Interviewer: The target is large ribosomal subunit protein uL13 from Chloroflexus aurantiacus.

Target sequence: MKTYHQKPTEVQRDWYVIDASGKVLGRLATQISTLLRGKHKPTFTPSIDGGDFVIVVNAEKIVLTGRKPDQKIYYRHTGYPGGIKATPYKMMLAKHPDRILRLAVKRMLPKNRMGRRLLSKLRIYAGPNHPHAAQQPKPYIPRW

Starting minibinder: GEKYDQAMEEFFKIIAGDPDLKEDLKDIFYLGKEIGEEYFGDDEEKYKLTAFLLFNVLVDDEEEYKKKLDAIKEFEKIFDRIEAQ

Modelled complex:
Amino acid sequence: MKTYHQKPTEVQRDWYVIDASGKVLGRLATQISTLLRGKHKPTFTPSIDGGDFVIVVNAEKIVLTGRKPDQKIYYRHTGYPGGIKATPYKMMLAKHPDRILRLAVKRMLPKNRMGRRLLSKLRIYAGPNHPHAAQQPKPYIPRW
Amino acid sequence: GEKYDQAMEEFFKIIAGDPDLKEDLKDIFYLGKEIGEEYFGDDEEKYKLTAFLLFNVLVDDEEEYKKKLDAIKEFEKIFDRIEAQ
Repeated sequence: MKTYHQKPTEVQRDWYVIDASGKVLGRLATQISTLLRGKHKPTFTPSIDGGDFVIVVNAEKIVLTGRKPDQKIYYRHTGYPGGIKATPYKMMLAKHPDRILRLAVKRMLPKNRMGRRLLSKLRIYAGPNHPHAAQQPKPYIPRW
Repeated sequence: GEKYDQAMEEFFKIIAGDPDLKEDLKDIFYLGKEIGEEYFGDDEEKYKLTAFLLFNVLVDDEEEYKKKLDAIKEFEKIFDRIEAQ
């Protein structure tokens, strides 16, 4: 079996657009990281940045369902019981949804210069619109 | 403020021996500080927001959950000690 080794000048980069509405953060971040790393391509070579650009729209509508400790421990450290005070989380998602998603993706990438280059190809937008129409991005439907 | 920053500095010295854990937690702690400063301004709210981010941004791995819980408990001890000074 012949192993294909992609050269830097041979890299074909696609653009994908993902609608984050109603999507669970962790699952979305995993699939984004796969696209950024180029692992979905048959020409994937670990030592080469063969990854694609990923546009995310509607990031403000991302759903958090991460594992929580029991309710007593969660309340002790976060102060969030619901109903008494507004959680700063809702304010953070309303104003800075890209920071949460970017953080979740970043932790799934290599912690080196390559990982920082891959992360720079992630373009996150809070609302439904993005400025990359000229790149003719392909719709990507996240798997559940 | 100064109390959250001091606690953060001391905490990250304690975990310096685990560079992957340090890198993951560093981003969370600084994000909690930045947003807390933007909206609330006191050190207790920064701590609470950081804990919220820690528990809600994490993956669904039982081992990772235990590590993060241990981390926030250690940070709480440092934070409370500095507050008492």

Designer: Nothing here is measured; every structure and every effect on binding is a model's prediction.

Interviewer: The first round combines Y47N, K48P, A51F and E76D. Binder Tyr47, Ala51 and Glu76 touch target His77, Lys48 touches target Thr78, and Glu76 also pairs with target Arg76. Is predicted binding better or worse?

Designer: Far worse, so the starting design remains the parent. No reliable pose emerges. Proline may disrupt helix 3, but any of the four could contribute.

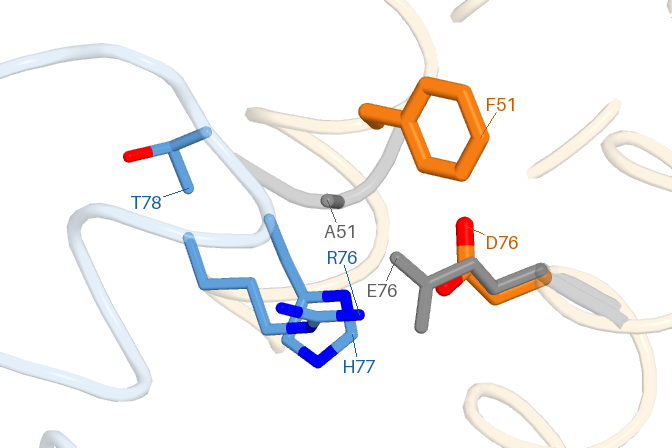
E76D and A51F overlaid on the earlier pose near target Arg76, His77 and Thr78, with old side chains gray, new ones orange and target residues blue. Throughout, dashed lines are the polar contacts of just the one model drawn; some don't hold up in repeat predictions, and the text doesn't count them.

Interviewer: In helix 2, Glu34 salt-bridges target Arg99 and Ile35 rests on target Met92. Is E34R with I35V likely to gain or lose affinity?

Designer: Likely to lose a great deal, so it is dropped. The placement becomes uncertain. Arginine probably repels target Arg99, and valine offers less surface for packing.

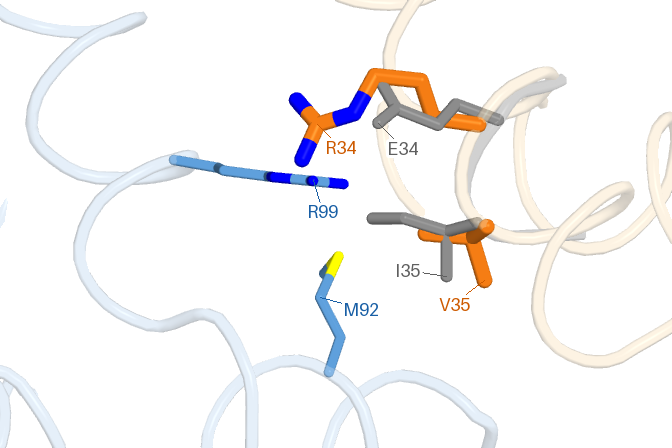
I35V and E34R overlaid on the earlier pose near target Met92 and Arg99.

Interviewer: E2K and L54I, in helices 1 and 3, replace residues without consistent target contacts. What happens to modelled affinity?

Designer: It gains, and this becomes the parent. Neither new residue holds a contact, and binder Phe55 loses target Pro69 and His77, so the contacts don't explain the improvement.

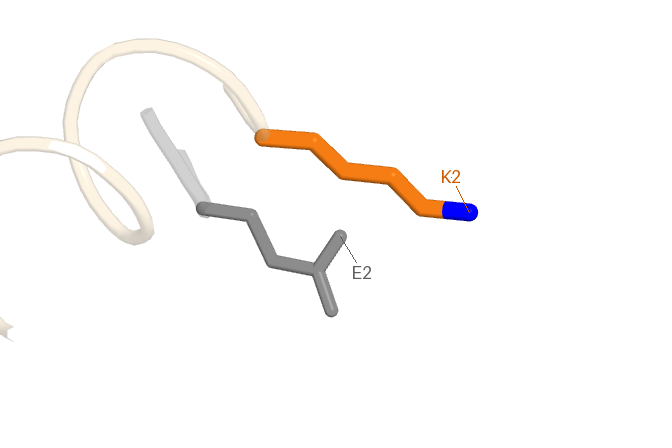
E2K, with no target residue close enough to draw.

Interviewer: Phe40, in helix 2, has no stable contact in this parent. Should I worry about F40Y?

Designer: No, it seems to leave predicted binding alone, and the parent stays. Tyrosine's added hydroxyl finds no lasting partner.

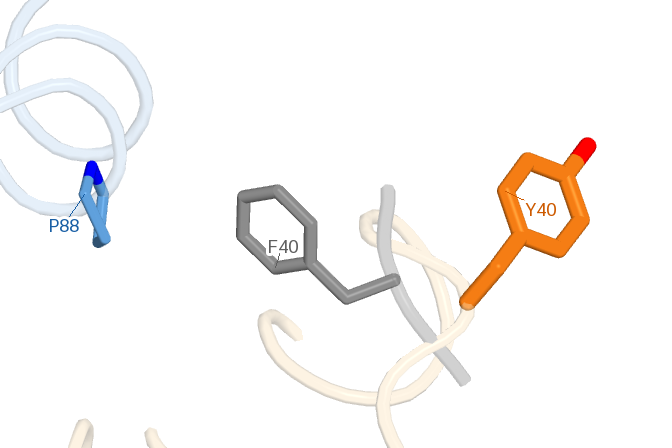
F40Y near target Pro88.

Interviewer: What is the net effect of F40L at that same unengaged position?

Designer: No net effect is predicted, so Phe40 stays. Leucine also makes no steady contact, and binder Phe52 loses target Met92. This pose apparently asks little of position 40.

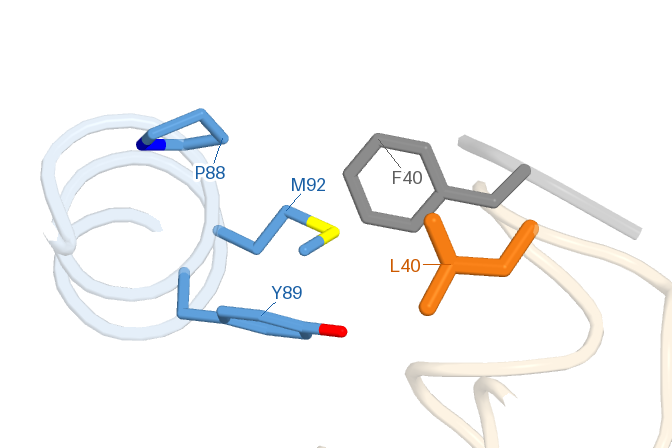
F40L near target Pro88, Tyr89 and Met92.

Interviewer: Glu23 touches target Lys111, and Val57 sits against target Leu25, Leu103 and Ala104. Explain what E23D with V57I does.

Designer: It impairs predicted binding and is discarded. Asp23 still touches target Lys111, while Ile57 trades target Leu103 for Ile100. The bigger side chain may fit poorly, though the shortened acid could also matter.

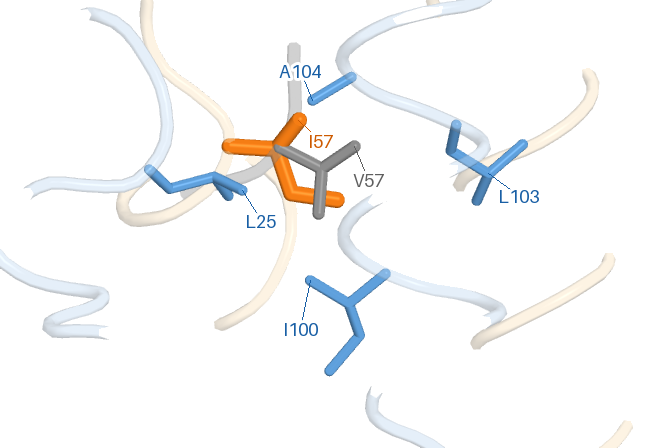
V57I among target Leu25, Ile100, Leu103 and Ala104.

Interviewer: Lys48, in helix 3, leans on target Thr78. Does K48F bind better or worse in the model?

Designer: Far better, and it becomes the parent. Phe48 packs against target Ile73 and His77, and the pose shifts. Binder Tyr39 and Phe40 reach target Met92, while Tyr47 loses its hydrogen bond to target His77. An aromatic ring probably suits this patch better than a positive charge near target Arg76.

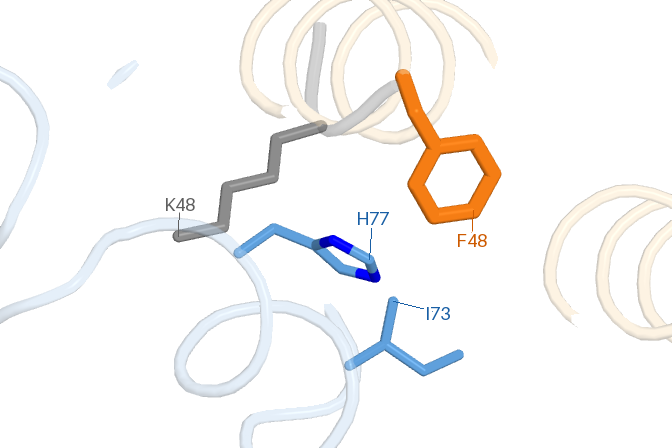
K48F near target Ile73 and His77, with the old binder overlaid on the new pose.

Interviewer: Asp20 touches target Lys111, and Asp24 grazes target Arg107 and Lys111. Is D20T with D24E likely to gain affinity?

Designer: Affinity probably just holds, so the parent stays. Glu24 salt-bridges target Lys111, but Thr20 loses contact and binder Glu23 loses its bridge to target Lys106. These may cancel.

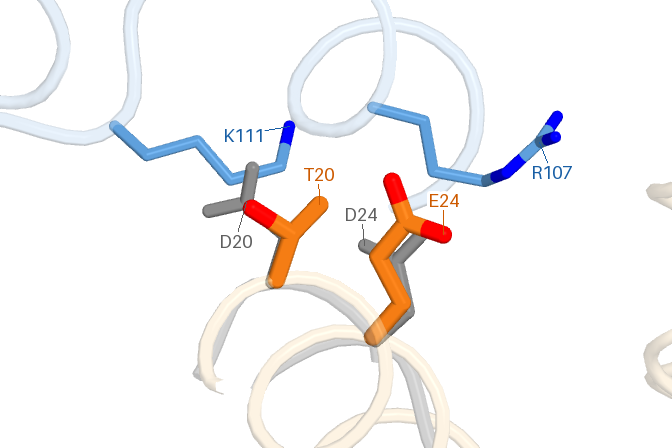
D24E and D20T near target Arg107 and Lys111.

Interviewer: Leu49 lies against target Tyr74, His77, Thr78 and Ile84. Does L49F gain or lose predicted affinity?

Designer: Neither, and leucine stays. The ring exchanges target Ile84 for Tyr89, while other contacts come and go. Either hydrophobic side chain seems adequate.

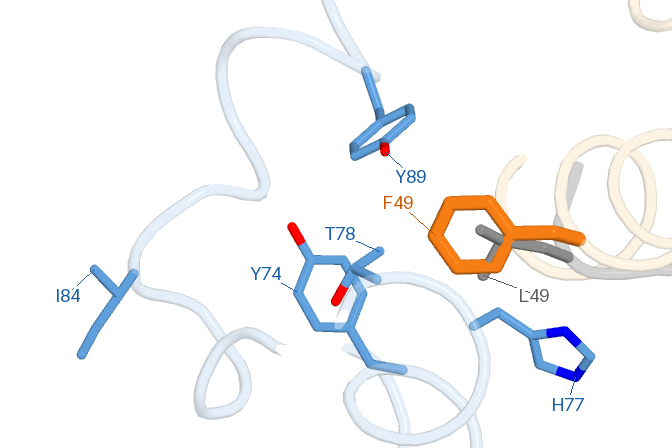
L49F among target Tyr74, His77, Thr78, Ile84 and Tyr89.

Interviewer: Ile54 now touches target Leu93. Could I54V wreck binding?

Designer: Predicted binding looks undisturbed, and the parent is unchanged. Valine retains that contact and binder Ile35 joins it, so the missing carbon seems dispensable.

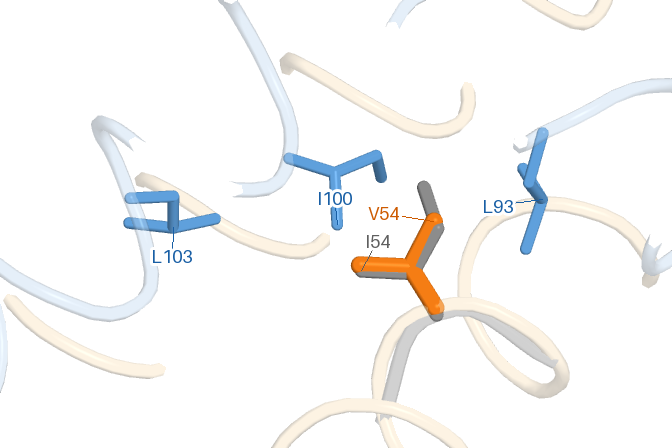
I54V near target Leu93, Ile100 and Leu103.

Interviewer: The backbone of loop residue Val59 hydrogen-bonds to target Arg67, which binder Tyr65 also touches. What is the net effect of V59Y with Y65Q?

Designer: None is predicted, so neither is kept. Tyr59 lies against target Arg107, and Gln65 stays on target Arg67. New packing may offset the loss of the backbone bond and binder Glu62's bridge to target Arg67.

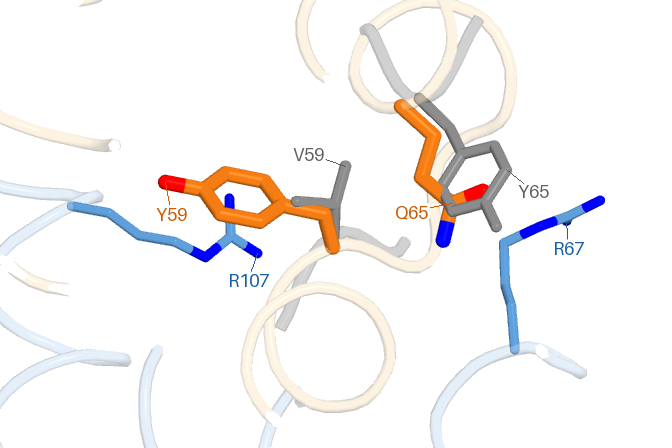
V59Y and Y65Q near target Arg67 and Arg107.

Interviewer: Explain what L25M, Y30E, F52Y and L58I do together. Binder Leu25 and Tyr30 lack steady contacts. Phe52 touches target Pro69, Asp70 and Ile73, and Leu58 touches target Leu103, Ala104 and Arg107.

Designer: They enhance predicted binding, giving a new parent. Tyr52 hydrogen-bonds to the backbone of target Asp70, Ile58 retains leucine's partners, and the other two remain unengaged. Binder Asp60 gains a bridge to target Arg107. The added polar contacts plausibly help, but no substitution can be credited alone.

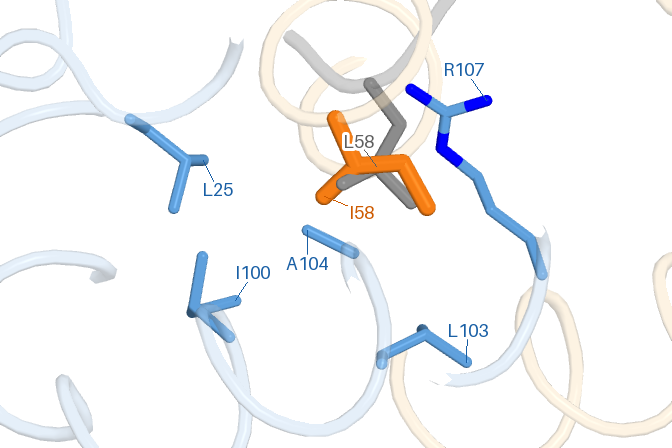
L58I among target Leu25, Ile100, Leu103, Ala104 and Arg107.

Interviewer: Asp80, in helix 4, salt-bridges target Arg76. Is D80A predicted to bind better or worse?

Designer: About the same, so Asp80 stays. Alanine gives up the bridge, perhaps cheaply because binder Glu76 also pairs with that arginine.

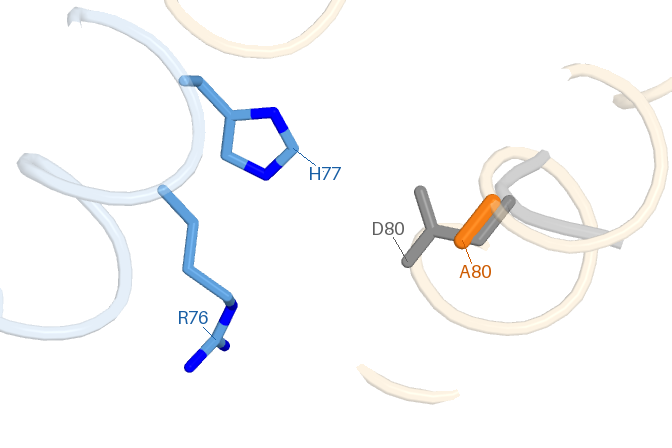
D80A near target Arg76 and His77.

Interviewer: Phe48 rests on target His77, and Tyr65 on target Arg67. Is F48K with Y65R likely to gain or lose affinity?

Designer: Likely to lose, so the parent stands. Lys48 sits near target Arg76 and Arg65 against target Arg67, suggesting repulsion at both sites. That fits the earlier benefit of K48F, though this round doesn't separate the two substitutions.

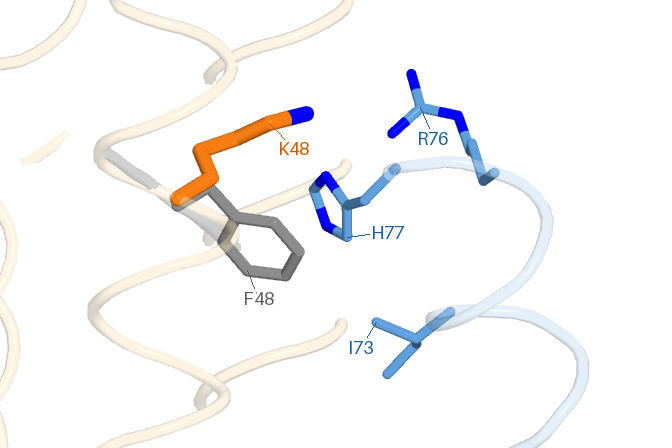
F48K near target Ile73, Arg76 and His77.

Interviewer: Leu31 touches target Arg99, while Lys46 brushes target His77, Thr78 and Tyr89. Which way does L31Y with K46N move modelled affinity?

Designer: It loses affinity and is set aside. Tyr31 adds target Leu103, and Asn46 skims target Gly83 and Ile84. The contacts offer no clear reason.

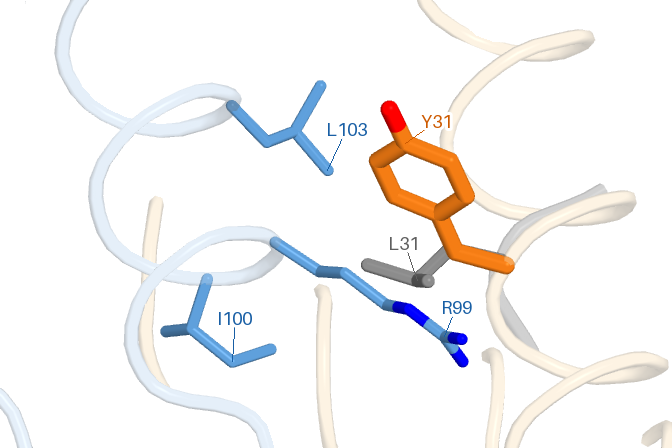
L31Y near target Arg99, Ile100 and Leu103.

Interviewer: E34P replaces the glutamate paired with target Arg99. Should I be worried?

Designer: Yes, binding is predicted to worsen sharply, so Glu34 stays. The bridge disappears, and binder Ile35 loses target Leu93. Proline probably distorts helix 2 as well, so charge may be only part of the cost.

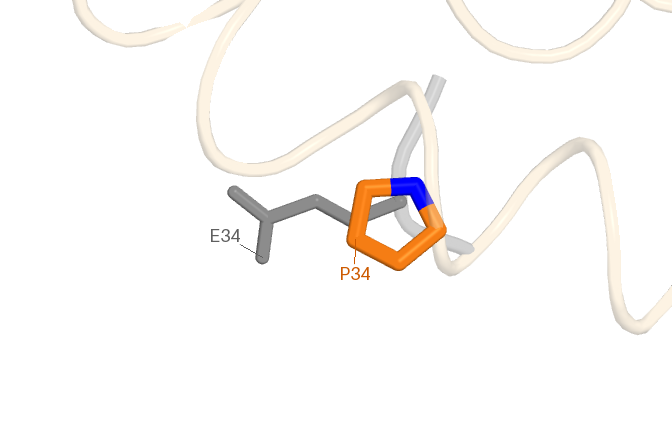
E34P, with the old binder overlaid on the new pose and no target residue close enough to draw.

Interviewer: Phe40 now packs against target Tyr89 and Met92, and Glu64 salt-bridges target Arg107. What is the net effect of F40R with E64R?

Designer: A large predicted loss, and the parent is retained. The pose shifts, Arg40 only grazes target His77, and Arg64 sits near target Arg107. Lost hydrophobic packing and charge repulsion may both contribute.

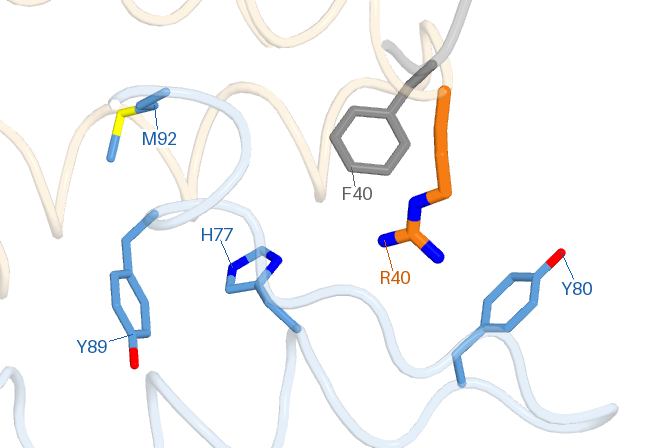
F40R near target His77, Tyr80, Tyr89 and Met92.

Interviewer: Which design comes out best overall?

Designer: The one carrying E2K, L54I, K48F, L25M, Y30E, F52Y and L58I. It is predicted to bind far better than the start, with a confidently modelled interface.

Final sequence: GKKYDQAMEEFFKIIAGDPDLKEDMKDIFELGKEIGEEYFGDDEEKYFLTAYLIFNVIVDDEEEYKKKLDAIKEFEKIFDRIEAQ

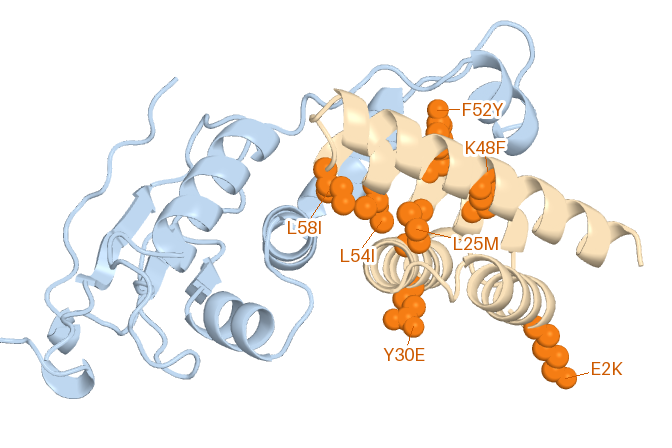
The final complex, with the target pale blue, the binder pale orange and side chains that differ from the start as orange spheres.

Interviewer: What does this target want from a binder?

Designer: The predictions favor hydrophobic packing bordered by acids. The clearest gain comes from an aromatic ring at binder position 48, beside target His77. Binder Leu49, Tyr52 and Leu53 cover the region around target Pro69, Tyr74 and Tyr89. Binder Ile35, Tyr39, Phe40 and Ile54 cover the target's Met92 and Leu93 patch, and Ile58 meets target Leu103. Positions 49 and 54 tolerate similar hydrophobic residues.

Around these, binder Glu34 pairs with target Arg99, Glu23 and Asp27 with target Lys106, Asp60 and Glu64 with target Arg107, Glu62 with target Arg67, and Glu76 with target Arg76. Not every bridge matters equally, since binder Asp80 appears expendable.

The predictions argue against proline within the contacting helices and against positive charges facing the target's arginines, although most of that evidence comes from combined substitutions.